# Minibinder design against a bacterial DUF5615 domain-containing protein

Target sequence: MKIKLDENMPAGLVKVLGNLGHDVVPVPDEGLGGRGDLEIWEAAQRVGRFLITQDLDFSDVYRYKPGTHNGIMVVRLRSPGRLALLEKVREIFQTEDTSKWRGSFIVLTDRKIRIRTPQAANAEN

Starting binder sequence: HQQERLEREMERIQREFLRDAERLFDRFFERNGRRMPEELRRQLRRHAAGDLIFEMPDNGTGLTPEQDSELWARFIRLSERYERRFDRAERRAQ

Folding the sequences together gives this model.
């Protein structure tokens, strides 16, 4: 799967997820505040990349409606250190069939995965 | 045993979470003259009881887009509040 890592995700995920067969790129640090979020989003969509981020601004399913994008995972850990983020995302990509999550909106916490999927009519009728 | 006390506390928190979550979903469906679909209610129950994944299709609720988004946002906030309660319970038992 093609994946874009937001700037606040650990760079080690490029290699870790790459070893699982994914095409992973980090976001270049262009960021000065919130203006980078829209640019990051648009760049991911132009190349068909699933976005992994910690940014709560991406959590609005009205704005980021499932089926209109290539997928978003918002990672929300209680103690989001670099190693914790790397381990949690690696674990989920190793244990779950994440290919089913294209176009979906995912909230990943320490304990749970909560998903909004594209409409059934859009999803493969 | 302390393990048994933790399990009872977590079950209590799970029941409270389910009660609050069902109320939240019921309120949004009732505003639209409808009942929560039974399959969604069953999924909420399984999720509260321990299932890792909760999955809800976009537009599967029949709510307006604004109501659907508000329901989701409230459910995520509710869920995270209860996850903090689970975390505190586990720390006290450790």
């Amino acid at each position: 799967m093609k994946i874009k890592l937001d700037e606040n995700m650990p760079a080690g995920l490029v290699k870790v997820l790459g070893n699982l067969g994914h095409d992973v790129v980090p976001v270049p640090d262009e960021g000065l505040g919130g203006r980078g979020d829209l640019e990051i989003w648009e760049a991911a969509q132009r190349v068909g990349r699933f976005l992994i981020t910690q940014d709560l601004d991406f959590s609005d399913v009205y704005r980021y409606k499932p089926g209109t994008h290539n997928g978003i995972m918002v990672v929300r850990l209680r103690s989001p250190g670099r190693l914790a983020l790397l381990e949690k995302v690696r674990e989920i990509f190793q244990t779950e069939d994440t290919s089913k999550w294209r176009g979906s909106f995912i909230v990943l916490t320490d304990r749970k995965i909560r998903i909004r999927t594209p409409q059934a009519a859009n999803a493969e009728n | 045993h302390q393990q048994e006390r933790l399990e009872r506390e977590m079950e209590r928190i799970q029941r409270e979470f389910l009660r609050d979550a069902e109320r939240l979903f019921d309120r949004f469906f009732e505003r639209n003259g409808r009942r929560m679909p039974e399959e969604l209610r069953r999924q909420l129950r399984r999720h509260a009881a321990g299932d890792l994944i909760f999955e809800m299709p976009d537009n599967g609720t029949g709510l307006t887009p604004e109501q659907d988004s508000e329901l989701w946002a409230r459910f995520i906030r509710l869920s995270e509040r209860y996850e903090r309660r689970f975390d505190r319970a586990e720390r006290r038992a450790q």

All structures and binding outcomes here are computational predictions, and none has been measured.

1. H47N and N59D together are predicted to impair binding, so the starting sequence remains the working design. The binder's Asn47 still meets target Lys112 but lacks the hydrogen bond that histidine makes to target Arg114. In a binder loop, Asp59 only grazes target Gln119, where Asn59 rests more firmly. Neither small loss can be singled out as the cause.

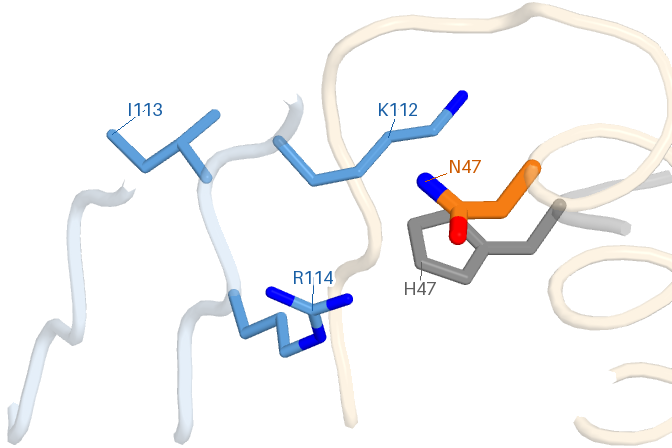
H47N near target Lys112 and Arg114, with the old side chain in gray, the new one in orange and target residues in blue. Each close-up shows one of several predicted models, with close polar atoms joined by dashes; a bond that most other predictions lack is treated as absent in the text.

2. With L52F and D87E, the binder is predicted to bind far more weakly, and both are discarded. The larger Phe52 adds contacts with target Ile92 and Arg111. On the binder's third helix, Glu87 keeps the salt bridge to target Arg78, but loses the one to Arg111 and approaches Asp110. Glutamate's extra methylene may carry its charge into a repulsive spot.

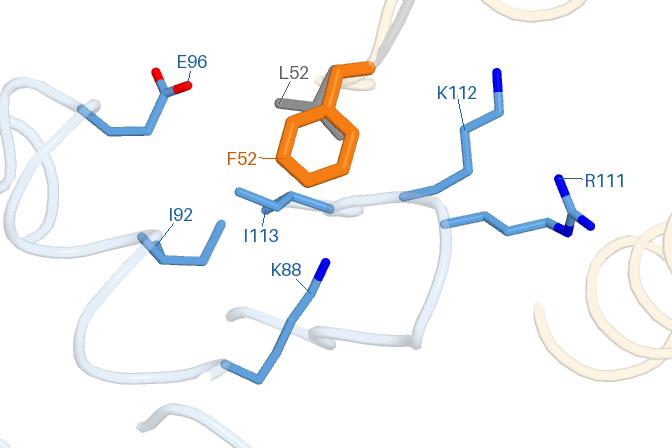
L52F with target Ile92, Arg111, Lys112 and Ile113.

3. F54M, D58P and E66M are predicted to impair binding severely and are not kept. Binder Met54 preserves the backbone pairing with target Ile113 and Ile115. Pro58 has neither a charge nor a backbone NH, and it loses the salt bridges to target Lys65 and Arg116 and the backbone hydrogen bond to Thr117. Met66 gives up a hydrogen bond to target Tyr62. These polar losses probably add up.

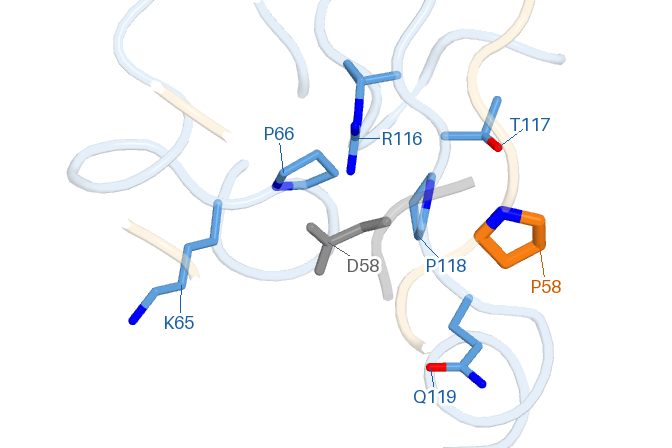
D58P with target Lys65, Arg116, Thr117 and Gln119.

4. The variant with D58E and E83Y is predicted to bind much more weakly and is dropped. It cannot be placed reliably on the target, so its contacts are unknown. In the working design, Glu83 hydrogen-bonds to target Thr109 and pairs with Arg114. A bulky, neutral tyrosine cannot supply that salt bridge, though lengthening binder Asp58 could also contribute.

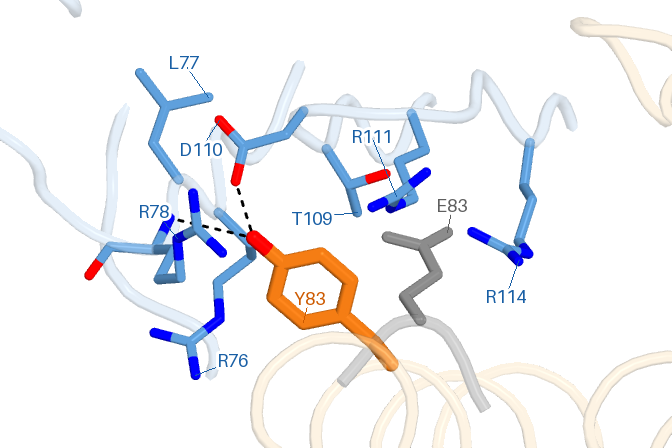
E83Y with target Thr109, Arg111 and Arg114.

5. W72F and F86M are predicted to improve binding, and both enter the working design. On the third helix, Phe72 lies against target Phe105, Arg114, Ile115 and Arg116 as tryptophan does, but no longer reaches Val61. Met86 retains the contact with target Arg111. Binder Ser69 gains a hydrogen bond to target Arg116, while binder Met56 loses its own and Asp58 loses the salt bridge to target Lys65. The smaller ring may let the helix settle better, but the two mutations' effects cannot be separated.

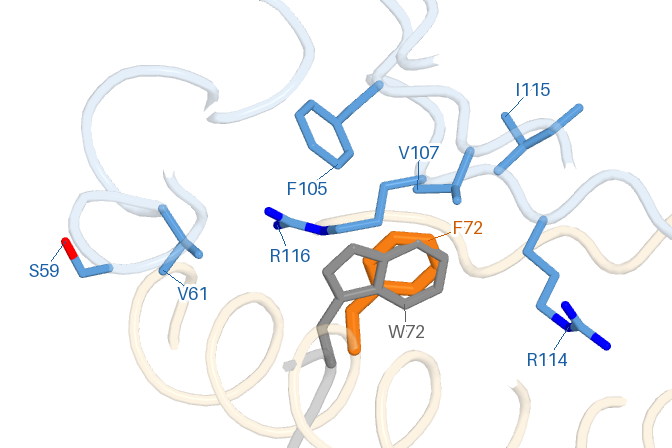
W72F with target Val61, Phe105, Arg114, Ile115 and Arg116.

6. F29L, H47L and L52R leave predicted binding about the same, so the working design stands. Binder position 29 has no consistent target contact before or after. Leu47 stays against target Lys112 but cannot hydrogen-bond to Arg114. Arg52 keeps the backbone bond to target Ile113 and gains a salt bridge to Glu91, while coming close to the positive Lys88. Gains and losses may cancel.

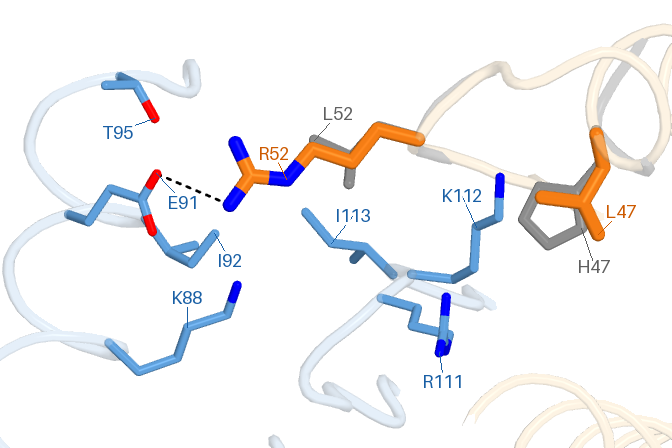
L52R and H47L with target Lys88, Glu91, Lys112 and Ile113.

7. Combining F54L with D87E is predicted to impair binding greatly, and neither is retained. Binder Leu54 maintains the strand pairing and adds a contact with target Arg114. Glu87 again loses target Arg111 and sits near Asp110, and binder Ser79 and Glu83 lose some packing. The similarity to variant 2 suggests that the shorter aspartate suits this site, although D87E is not tested alone.

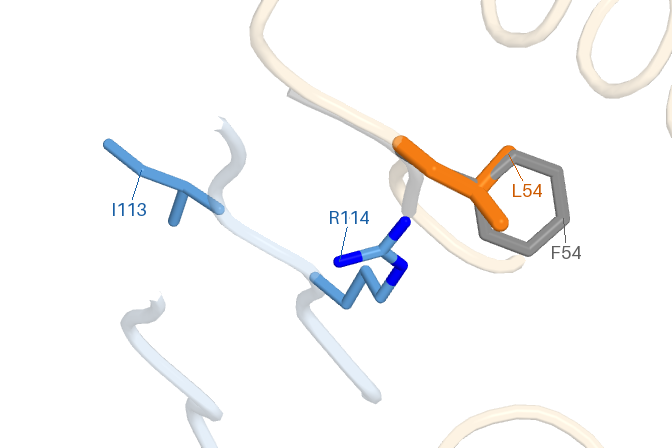
F54L with target Ile113 and Arg114.

8. E55L and F72P give a variant predicted to bind far more weakly, and it is set aside. No dependable bound structure emerges. In the working design, Glu55 lies along target Ile115 and Thr117, and Phe72 covers the patch around target Phe105. Proline would remove that aromatic packing and probably distort the third helix, making it the likelier cause.

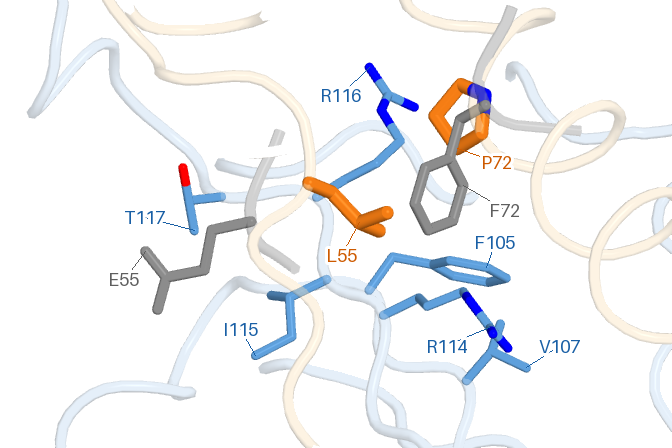
F72P and E55L laid onto the earlier design's pose, with target Phe105, Ile115 and Thr117.

9. E39Q, I53L and P57Y are predicted to impair binding sharply, leaving the working design unchanged. Before mutation, binder Glu39 makes no lasting contact, Ile53 rests on target Ile113 and Ile115, and Pro57 just brushes target Thr117. Changing two residues of the binder's strand may disturb its shape, but the variant's placement is too uncertain for contacts to explain the result.

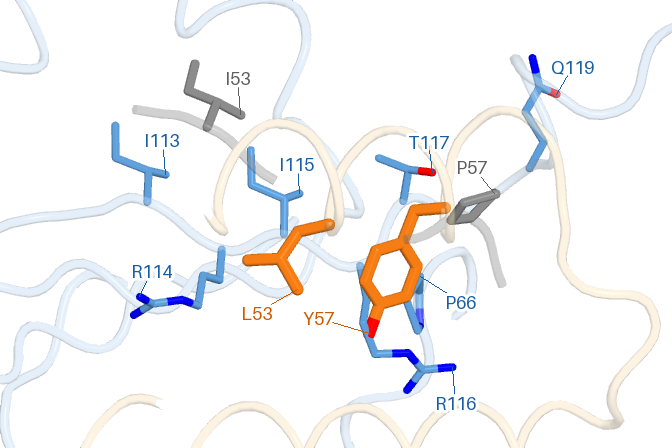
P57Y and I53L laid onto the earlier design's pose, with target Ile113, Ile115 and Thr117.

10. With H47L, L52R and D68N, the binder is predicted to bind more tightly, and all three join the working design. Leu47 again keeps target Lys112 and loses Arg114. Arg52, though still near target Lys88, now forms salt bridges with both Glu91 and Glu96 and a hydrogen bond with Thr95. Its long, positive side chain seems to suit this acidic patch. Binder residue 68 has only marginal contact with target Arg116 in either form. Variant 6 shares H47L and L52R without a gain, so adding D68N or keeping binder Phe29 may matter, in a way their contacts do not reveal.

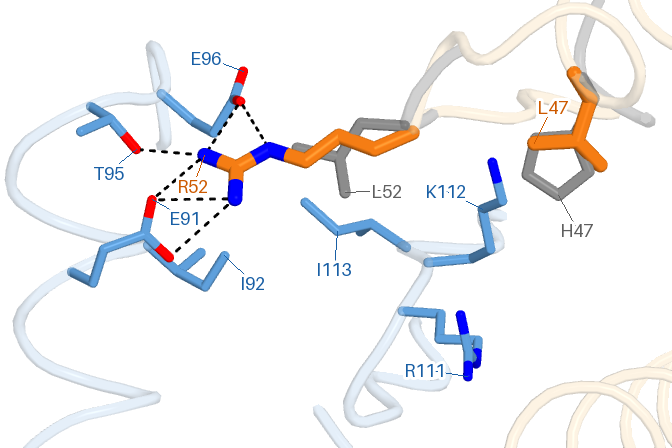
L52R and H47L with target Glu91, Thr95, Glu96 and Lys112.

11. E22L, E55V and N59G make little difference to predicted binding and are not adopted. Binder position 22 stays out of regular contact with the target. Val55, whose branched side chain suits a strand, touches target Thr117 as well as Ile115. Gly59 loses asparagine's hydrogen bond to the backbone of target Pro118. These positions may be tolerant, or their small changes may offset one another.

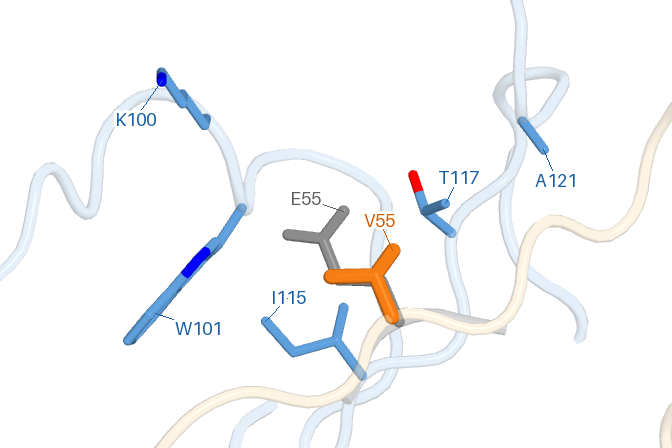
E55V with target Trp101, Ile115 and Thr117.

12. The variant carrying Q43E, D58M and P65D is predicted to bind more weakly and is dropped. Binder position 43 has no persistent contact either way. Met58 lies against target Pro66, Arg116 and Pro118, but lacks aspartate's salt bridge to Arg116 and backbone bond to Thr117. Asp65 loses proline's contact with target Lys65. Nonpolar packing appears to be a poor substitute for the polar bonds of binder Asp58.

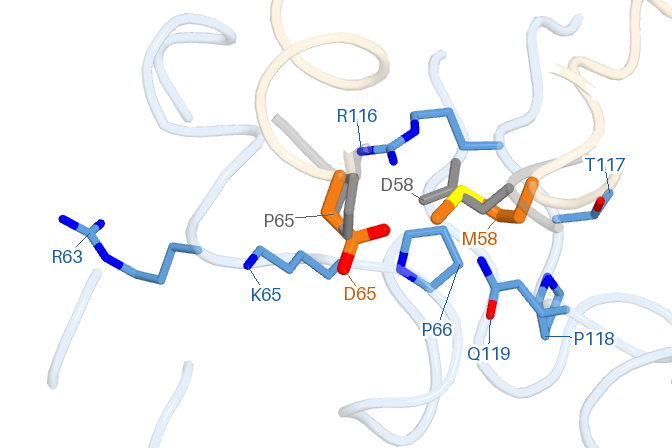
D58M and P65D with target Lys65, Pro66, Arg116 and Thr117.

13. E55F, S79V and E83D are predicted to impair binding heavily, and none is kept. The binder adopts a different pose, with Phe55 against target Lys100, Trp101, Ser104 and Ile106 instead of Ile115. Val79 loses serine's hydrogen bond to target Arg114. The shorter Asp83 leaves target Arg114 and Thr109 to pair with Arg76 and Arg111. Losing both polar links to Arg114 may help dislodge the helix, and the new ring may also favor the shift.

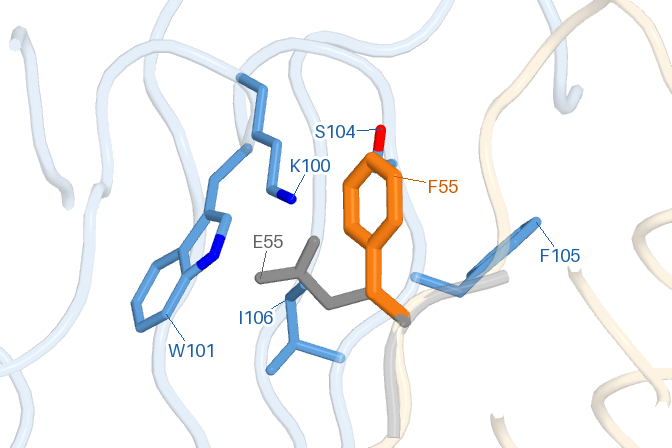
E55F with the old binder laid onto the new pose, near target Lys100, Trp101, Ser104 and Ile106.

14. With M56R, P65Y and E80Q, predicted binding is much weaker, and the working design stands. The modelled complex is unreliable, so only the old contacts offer clues. Binder Met56 pairs with the target strand and leans on its Arg116, where another arginine could be repelled. Gln80 cannot reproduce the salt bridge to target Arg76, and Tyr65 adds bulk where proline meets target Lys65.

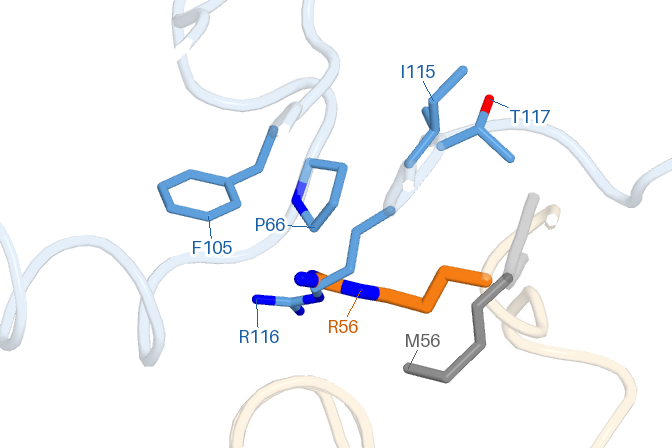
M56R laid onto the earlier design's pose, with target Ile115, Arg116 and Thr117.

15. F72Y and D87W are predicted to impair binding severely and are rejected. No trustworthy pose is available for this variant. Trp87 removes the charge that pairs with target Arg78 and Arg111, while Tyr72 brings a hydroxyl that may lack a partner in the packing around target Phe105. Either could account for the loss.

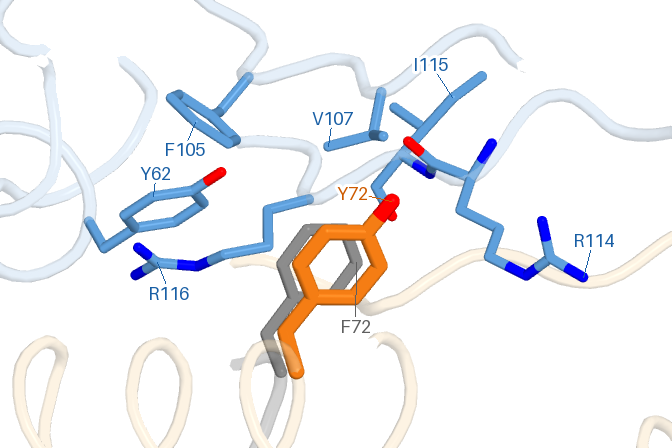
F72Y laid onto the earlier design's pose, with target Phe105, Val107, Arg114 and Arg116.

16. R52E and S69E yield a binder predicted to bind far more weakly, so neither is carried forward. Glu52 keeps only the backbone bond to target Ile113 and loses Glu91, Thr95 and Glu96, consistent with repulsion from the acidic patch. Glu69 still touches target Tyr62 but loses the hydrogen bond to Arg116. Binder Asp58 also loses its hold on target Pro66 and Thr117, so the disruption extends beyond the mutated sites.

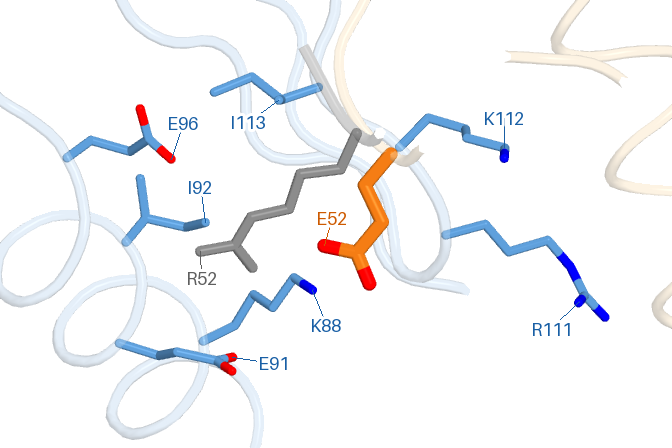
R52E with target Lys88, Glu91, Glu96 and Ile113.

The best design by predicted binding is variant 10, which carries H47L, L52R, D68N, W72F and F86M. It is predicted to bind more tightly than the starting binder, and its interface is modelled with confidence.

Final binder sequence: HQQERLEREMERIQREFLRDAERLFDRFFERNGRRMPEELRRQLRRLAAGDRIFEMPDNGTGLTPEQNSELFARFIRLSERYERRMDRAERRAQ

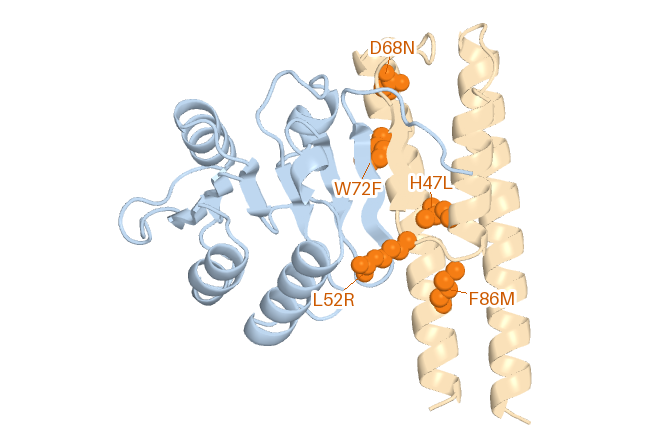
The whole final complex, with the target in pale blue, the binder in pale orange and side chains that differ from the start as orange spheres.

The predictions favor a binder that pairs a strand with the target's strand and lays a helix alongside it. Binder residues 52, 54, 56 and 58 supply backbone hydrogen bonds to target Ile113, Ile115 and Thr117. At one end, the best design uses Arg52 to reach target Glu91, Thr95 and Glu96. At the other, it keeps Asp58 beside target Arg116, and every variant replacing that aspartate is predicted to bind more weakly.

On the helix, the favored design has phenylalanine at 72 against target Phe105, and small hydrogen-bonding serines at 69 and 79 for target Arg116 and Arg114. Its acidic side chains match a row of target arginines: Glu80 meets Arg76, Glu83 meets Arg114, Asp87 meets Arg78 and Arg111, and Glu90 meets Arg111. Side-chain length appears to matter as well as charge.

The predictions argue against proline or tyrosine at binder position 72, negative charge at 52 and 69, arginine at 56, and changing the length or charge of the acids at 58, 83 and 87. Because every variant combines mutations, these preferences are inferences, best supported where the pattern recurs, as at binder Asp58 and Asp87.